# Fitting an antibody to a HeH/LEM domain-containing protein

A surface crowded with charged side chains is comfortable in water, and a binder has to compensate for the water it displaces. The site on this HeH/LEM domain-containing protein from Bacillaceae mixes acids and bases with scattered hydrophobic residues, so a charge that suits one spot can be repelled at the next.

The target: MSNTLKVEEIKEKLTAAGISFDEKMKKEDLLRLLEDSTQNENDATSSEETAPVVEPKKKYVVVHDFKDLKDGTVYIKGDIYPRKADAVVDEERVKELSSTKNKIGRVLIQEQE

The starting antibody Fv: VH: QVQLQQSGAELARPGASVKLSCKASGYTFTDSSINWVKQRTGQGLEWIGEIIPVNGRTYYNEKFKGKATLTADKSSSTAYMQLSSLTSEDSAVYFCTRGGDLLTSSSDDEDYWGQGTLVTVSA VL: QAVVTQESALTTSPGETVTLTCRSSTGDVRSYLGANWVQEKPDHLFTGLIGGTSNRDPGVPARFSGSLIGDKAALTITGAQTEDEAIYFCALESPTSWVFGGGTKLTVL

In silico complex, binder last:
């Protein structure tokens, strides 16, 4: 099939697709780049999905003073558990701290909100 | 089997420093803290301080700040206590202990005591 | 700073029940993380008995139990034996410190 597209039309299509190209590229190279981009159009749709749902990380309030032996962090009543806002919460640890079955015999944290 | 093996007796002069060791075995050293305790005849037990081996964090009895320095070496599973500026008041038996984790429901987490290290400070 | 008080000495007989107590000058022991009990036998032989007020360490005979009695911590020996003759220390644990009691000398005659 004859390619009747002008260089400027190819560049316009590449620009509309958000594809970088060298202004000095040959028409054949620009057309190849455009053909490659049309084969990959569906790959770009996955990046335009809805924004990730940002769920608030679960936070817990300290209701009885304690020390976490994992790192020696001291928690005082009213503090937020875990101390680092981005820390991964170990669910088994939270279960122990939220129950009376620990050796202190007290609920130490409870879910905030 | 958990063991805390302490270093041998120390004889020191006033003003010197000594460094006591406590080698742990039979458990994961970084999962528990190590506490140090002083026993003088007729004075009972005094808590000196605690070290958390995973990150080297320490807590001290105010009475022993400036006297005792706690460190740990994770690669050898060994805790250390240095006593500085020794006086006759520092003559005692010193113990390392591993306390259980109070935040767990497991009954398998025990307290263990080392055999003690005698420090004698004499002019 | 807290002062932790224990009976200085108690005497019992084999087969009897004896209770040792541990109180804090700052008030109710429930304000602490727990009361720990340790036994000292001759030549500085320390054995942990109770952690977290009532949690018997593994291998500790069942005759030893920890509890609260009013605002005090307690160690009860149900059916004392001659080998229980020892000094018993309590230690009250807070997040950053421990305070030992003076120890109770238990004599079993």
């Amino acid at each position: 099939m004859s390619n009747t597209l002008k260089v400027e039309e190819i560049k316009e299509k590449l620009t509309a697709a958000g594809i970088s190209f060298d202004e000095k590229m040959k028409k054949e190279d620009l057309l190849r780049l455009l053909e490659d981009s049309t084969q990959n159009e569906n790959d770009a749709t996955s990046s335009e999905e809805t924004a990730p749902v940002v769920e608030p990380k679960k936070k817990y309030v300290v209701v009885h003073d304690f020390k976490d032996l994992k790192d020696g962090t001291v928690y005082i009543k009213g503090d937020i558990y875990p101390r680092k806002a981005d820390a991964v919460v170990d669910e088994e640890r939270v279960k122990e701290l939220s129950s009376t079955k620990n050796k202190i015999g007290r609920v130490l944290i409870q879910e905030q909100e | 089997q958990v063991q805390l093996q302490q270093s041998g007796a120390e004889l020191a002069r006033p003003g010197a420093s000594v460094k006591l060791s406590c080698k742990a075995s039979g458990y994961t050293f970084t999962d528990s803290s190590i506490n140090w305790v002083k026993q003088r005849t007729g004075q009972g037990l005094e808590w000196i301080g605690e070290i958390i081996p995973v990150n080297g964090r320490t807590y001290y009895n105010e009475k022993f700040k400036g006297k005792a320095t706690l460190t740990a070496d994770k690669s050898s599973s060994t805790a250390y206590m240095q006593l500085s500026s020794l006086t006759s008041e520092d003559s005692a038996v010193y113990f390392c202990t591993r306390g259980g984790d109070l935040l767990t429901s497991s009954s398998d987490d025990e307290d263990y005591w080392g055999q003690g290290t005698l420090v004698t400070v004499s002019a | 700073q807290a002062v932790v008080t224990q009976e200085s000495a108690l005497t019992t007989s084999p087969g009897e029940t004896v209770t040792l107590t541990c109180r804090s000058s700052t008030g109710d022991v429930r304000s602490y993380l727990g009361a720990n009990w340790v036994q000292e036998k001759p030549d500085h032989l320390f054995t942990g008995l109770i952690g977290g007020t009532s949690n018997r360490d593994p291998g500790v005979p069942a005759r030893f139990s920890g509890s609260l009695i009013g605002d005090k911590a307690a160690l009860t020996i149900t059916g004392a034996q001659t080998e229980d003759e020892a000094i018993y220390f309590c230690a009250l644990e807070s997040p950053t410190s421990w305070v030992f009691g003076g120890g109770t000398k238990l004599t079993v005659l």

All structures and outcomes here are computed predictions, untested by experiment. H: and L: mark the binder's heavy and light chains, and residues without a prefix belong to the target. Numbering runs sequentially along each chain. Each candidate is built on the running best and compared with it.

## The heavy-chain loops and their neighbours

Once H:Ser33Asp/H:Thr104Ile/L:Pro95Leu is in the sequence, predicted affinity is about unchanged. H:Ile104 loses the threonine's hydrogen bonds to Glu96 and the Lys103 backbone, while H:Asp33 only grazes Leu69, as the serine does. L:Leu95 keeps the proline's packing against Asp65, Phe66 and Val74. The binder shifts, shedding some other contacts but bringing H:Val54 against Asp71, which may offset the losses. The starting design remains the running best.

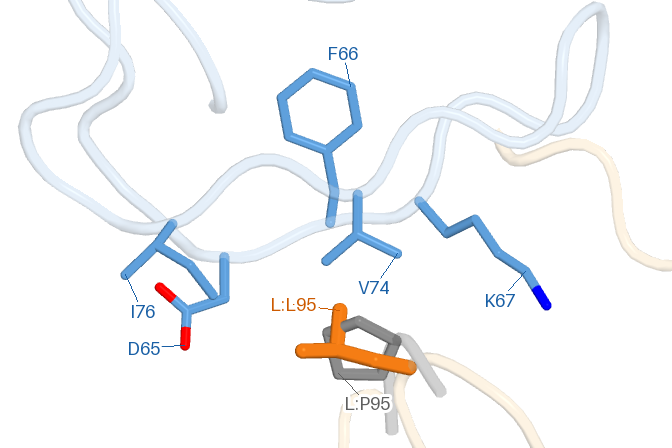
L:Pro95Leu beside Asp65, Phe66 and Val74, with the old side chain gray, the new one orange and target residues blue. In every panel, a dashed line is a polar contact in that particular model; the text goes by what most predictions agree on, which may be fewer bonds.

The verdict on H:Tyr59Thr/H:Leu103Tyr/H:Ser105Glu is reduced predicted binding. In the running best, H:Tyr59 rests on Lys67 and Val74, H:Ser105 meets Lys101, and H:Leu103 sits among Phe66, Asp68, Arg93 and Leu97. The candidate has no reliable pose, so explanations are tentative: threonine may not reach far enough, or the new tyrosine may crowd its neighbours.

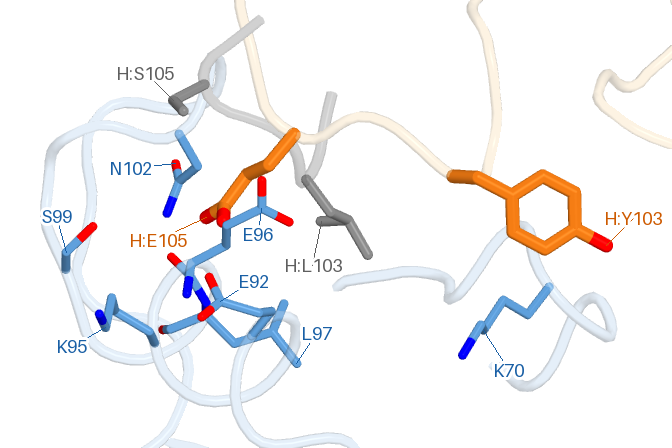
H:Leu103Tyr/H:Ser105Glu overlaid on the earlier pose, near Glu96, Leu97 and Asn102.

Swapping in H:Glu50Val/H:Leu102Gly/H:Ser107Asp is expected to leave a weaker binder. Valine cannot reproduce the salt bridge from H:Glu50 to Lys67. Glycine strips the side chain from H:Leu102, which lies against Lys103 and Ile104 and pairs with their backbone. H:Ser107 has no lasting contact to lose, making the other swaps likelier causes, though the new binding geometry is uncertain.

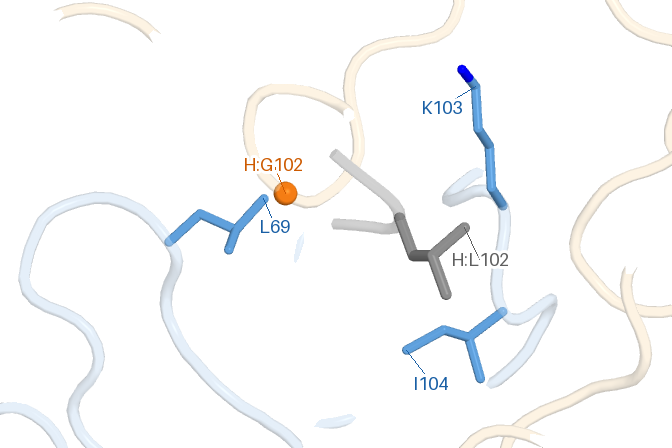
H:Leu102Gly overlaid on the earlier pose, with Leu69, Lys103 and Ile104.

With H:Thr104Ser/H:Ser105Gly/H:Asp109Lys in place, computed affinity is lower. The original residues hold CDR-H3 against Glu96, Lys101 and Lys103, and their replacements cannot be placed with confidence. Glycine may loosen the loop, and turning an acid into a base beside Lys103 plausibly adds repulsion.

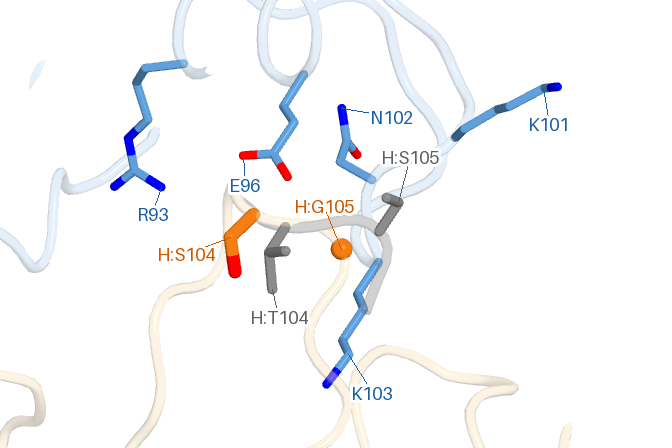
H:Thr104Ser/H:Ser105Gly overlaid on the earlier pose, with Glu96, Lys101 and Lys103.

For H:Glu50Ser/H:Ile52Leu/H:Gly100Ser, the modelled verdict is reduced binding. The swaps remove the acid facing Lys67, reshape the side chain against Asp71 and Gly72, and add bulk near Leu69. No dependable pose emerges. Both candidates lacking H:Glu50 fare worse, which suggests that its salt bridge matters, although neither isolates it.

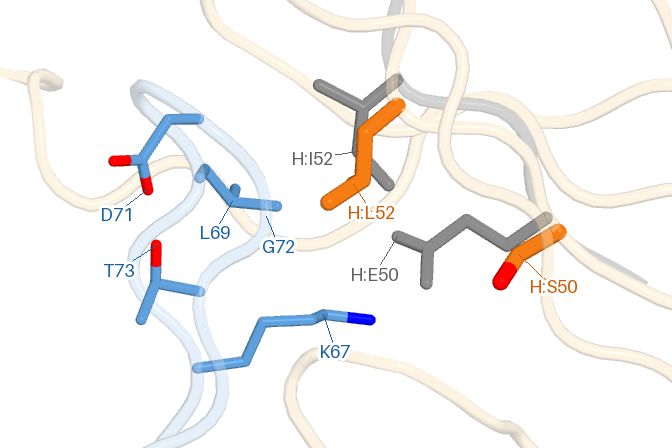
H:Glu50Ser/H:Ile52Leu overlaid on the earlier pose, with Lys67, Asp71 and Gly72.

## Around Phe66 and Lys103

Swapping in H:Ser32Gly/L:Leu33Ile/L:Asn55Tyr is predicted to give a stronger binder. Where L:Leu33 touches Phe66 and Ile104, L:Ile33 lies against Asp65 and Phe66 and adds a backbone hydrogen bond to His64. L:Tyr55 gives up the asparagine's hydrogen bond to the Lys103 backbone but still leans on that residue, and H:Gly32 just brushes Leu69. A closer light-chain fit may be responsible, though no single swap can take the credit. This becomes the running best.

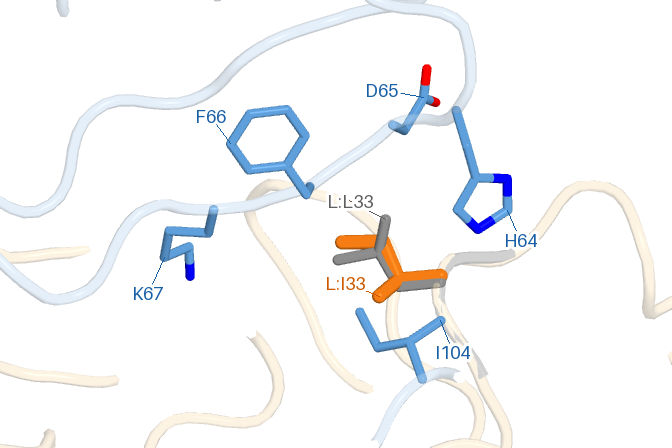
L:Leu33Ile with His64, Asp65 and Phe66, the old binder overlaid on the new pose.

Once H:Leu103Ala is in the sequence, predicted affinity is much higher. The leucine's packing against Phe66, Asp68, Arg93 and Leu97 gives way to glancing contact with Arg93, Glu96 and Lys103. Elsewhere, L:Ile33 now reaches Ile104 and L:Glu93 settles against Lys67. A smaller side chain probably lets the surrounding loops seat better, apparently outweighing a lost hydrogen bond from L:Pro95 to Lys67 and the approach of H:Asp101 to the like-charged Asp68. The alanine is carried forward.

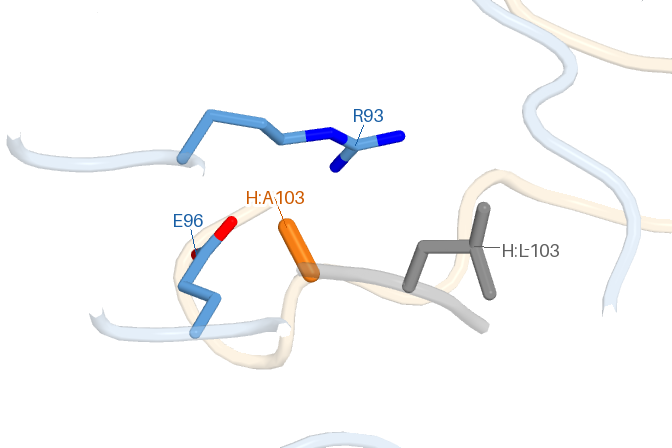
H:Leu103Ala with Arg93 and Glu96, the old binder overlaid on the new pose.

The verdict on L:Tyr55Val is sharply reduced predicted binding. Valine still touches Lys103, but a broad aromatic ring is probably a better partner for lysine's long hydrocarbon stem and positive tip. The effects also spread, as L:Ile33 and L:Glu93 both lose their packing against Lys67. The tyrosine stays.

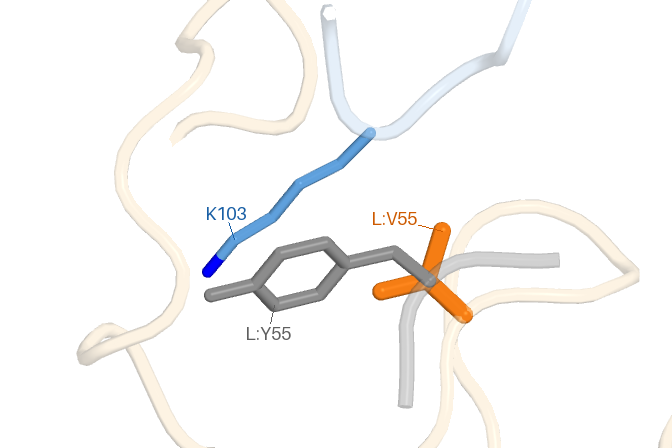
L:Tyr55Val next to Lys103.

## Along CDR-H2 and the flank of CDR-H3

Introducing H:Asp31Ser/H:Val54Ile/H:Ser106Asp is expected to strengthen binding. H:Ser31 forfeits a salt bridge with Lys70, while H:Ile54 keeps the valine's contact with Asp71. H:Asp106 makes a backbone hydrogen bond to Lys103, where the serine has no stable contact in the running best. Extra negative charge near that lysine may help, but the effects cannot be separated. All three swaps join the running best.

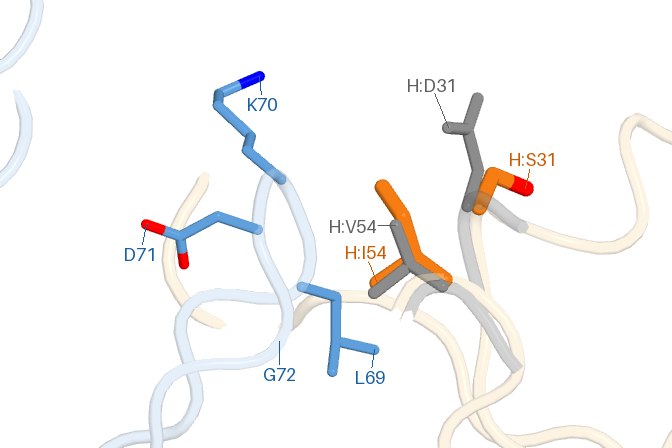
H:Asp31Ser/H:Val54Ile with Leu69, Lys70 and Asp71, the old binder overlaid on the new pose.

With H:Asp108Gly in the sequence, computed affinity is much lower. The aspartate only skims Lys103 and the glycine makes no lasting contact, so direct interactions explain little. The acid may support the loop's shape or attract the lysine from a distance. L:Glu93 also stops packing against Lys67, and the swap is dropped.

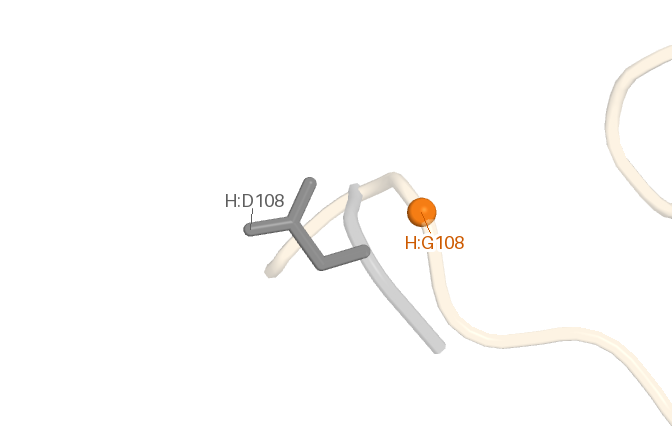
H:Asp108Gly, the old binder overlaid on the new pose, with no target residue near enough to draw.

The predicted verdict on H:Asn55Asp/H:Arg57Tyr/L:Gly52Ala is greatly reduced binding. H:Asn55 hydrogen-bonds to the backbone of Asp71 and Gly72. Aspartate loses those bonds, plausibly because it lacks the amide's donor group and brings a negative charge toward Asp71. H:Tyr57 loses the arginine's contacts with Asp36 and Gln39. L:Ala52 gains contact with Ile104, but CDR-L1 loses its hydrogen bonds to His64. None of these swaps is kept.

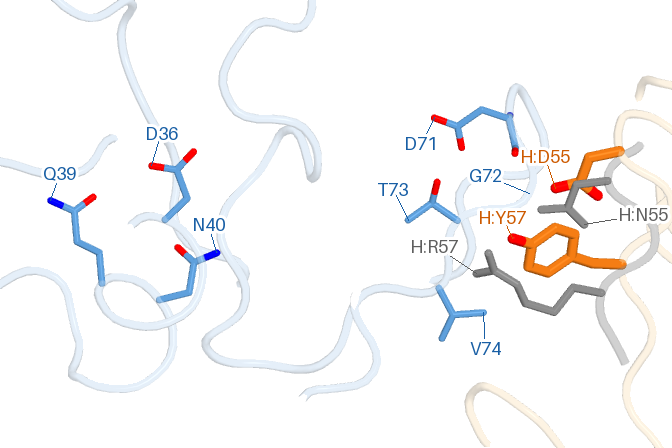
H:Asn55Asp/H:Arg57Tyr with Asp36, Gln39, Asp71 and Gly72.

## CDR-L3 and the rim of the site

Swapping in L:Ser94Ala is predicted to leave an about equally good binder. Either residue only brushes Lys67, so the serine's hydroxyl appears to contribute little. The running best stays as it is.

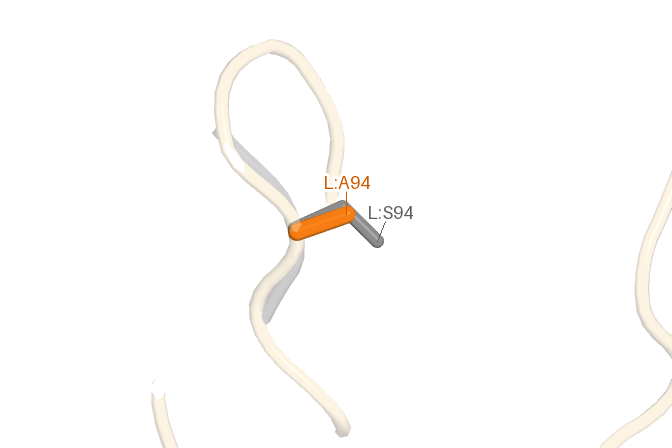
L:Ser94Ala, the old binder overlaid on the new pose, with no target residue within drawing range.

Once H:Arg57Gln is in place, modelled affinity is essentially unchanged. Glutamine loses the salt bridge to Asp36 and the packing against Gln39, but it also removes a positive charge near Arg83, and these effects may cancel. That hints that the earlier drop with H:Arg57Tyr owes more to its companion swaps, or to tyrosine itself, than to losing arginine. The running best keeps H:Arg57.

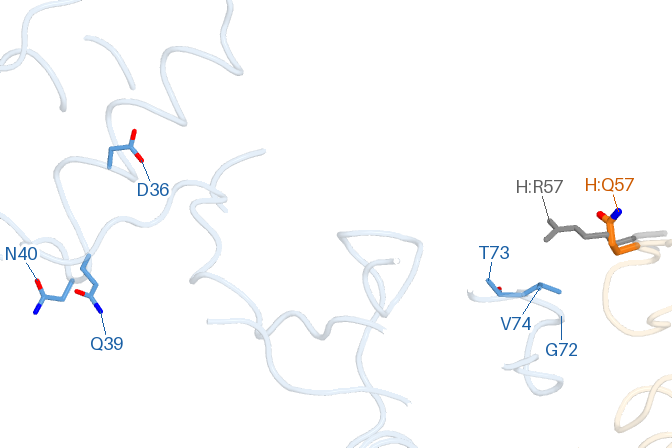
H:Arg57Gln with Asp36, Gln39 and Asn40.

The verdict on L:Glu93Trp is far weaker predicted binding. The glutamate lies against Lys67 and forms a salt bridge with it, whereas the tryptophan candidate has no trustworthy pose. Lost charge pairing, added bulk or both could be responsible, and the glutamate is retained.

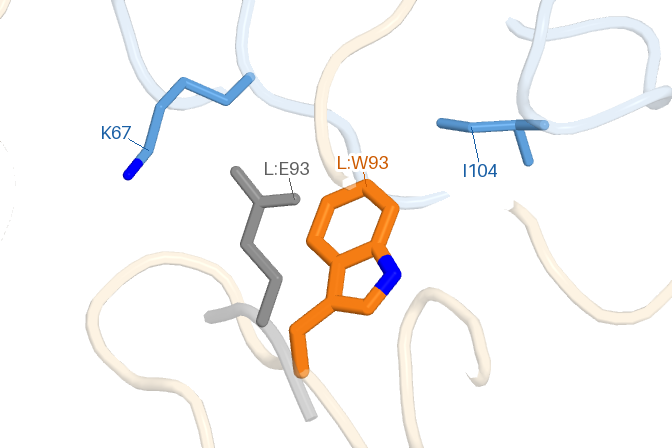
L:Glu93Trp with Lys67 and Ile104.

Swapping in H:Tyr59Phe/H:Ser105Asn/L:Arg30Phe is expected to leave binding about the same. H:Phe59 still rests on Val74, suggesting that the ring suffices. H:Asn105 keeps the backbone hydrogen bond to Glu96 but loses the side-chain one, while L:Phe30 keeps its backbone bond to Arg106 and adds packing there. These modest trades leave the running best unchanged.

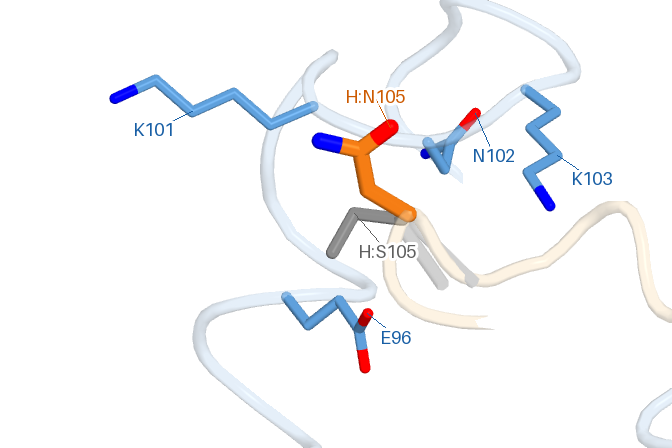
H:Ser105Asn with Glu96, Lys101 and Lys103.

## The whole interface

The best design carries H:Asp31Ser/H:Ser32Gly/H:Val54Ile/H:Leu103Ala/H:Ser106Asp and L:Leu33Ile/L:Asn55Tyr. Its interface is confidently modelled, and its predicted binding is far better than that of the start.

Its sequence: VH: QVQLQQSGAELARPGASVKLSCKASGYTFTSGSINWVKQRTGQGLEWIGEIIPINGRTYYNEKFKGKATLTADKSSSTAYMQLSSLTSEDSAVYFCTRGGDLATSDSDDEDYWGQGTLVTVSA VL: QAVVTQESALTTSPGETVTLTCRSSTGDVRSYIGANWVQEKPDHLFTGLIGGTSYRDPGVPARFSGSLIGDKAALTITGAQTEDEAIYFCALESPTSWVFGGGTKLTVL

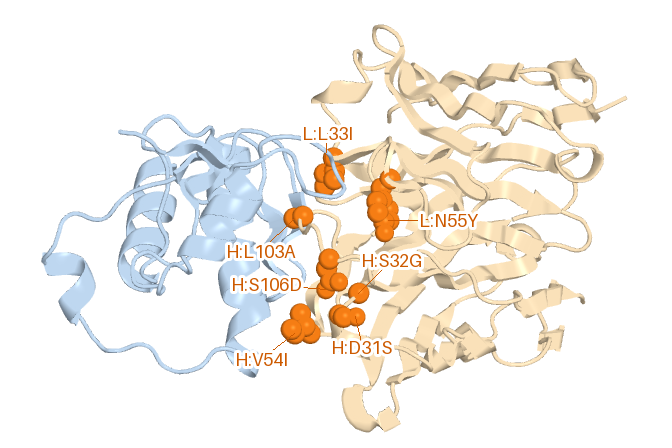
The final complex, with the target pale blue, the binder pale orange and side chains that differ from the start as orange spheres.

The predictions favor a binder organized around two target lysines. Lys67 takes acidic partners at H:Glu50 and L:Glu93. Lys103 takes an aromatic ring at L:Tyr55, a salt bridge from H:Asp109 and backbone pairing with CDR-H3, where H:Leu102 also covers Ile104. H:Asp108 is worth keeping despite its minimal contact.

Near Phe66 and Arg93, the predictions favor the small H:Ala103, the clearest gain from a single swap. On less direct evidence, they also favor the branched hydrophobe L:Ile33 against Phe66 and the neutral amide H:Asn55 facing the backbone of Asp71 and Gly72. There is room for variation at L:Ser94 and H:Arg57.

The changes to avoid are removing acids near Lys67 and Lys103, trading the L:Tyr55 ring for a small side chain, and adding bulk at H:Ala103, where more local packing goes with weaker predicted binding.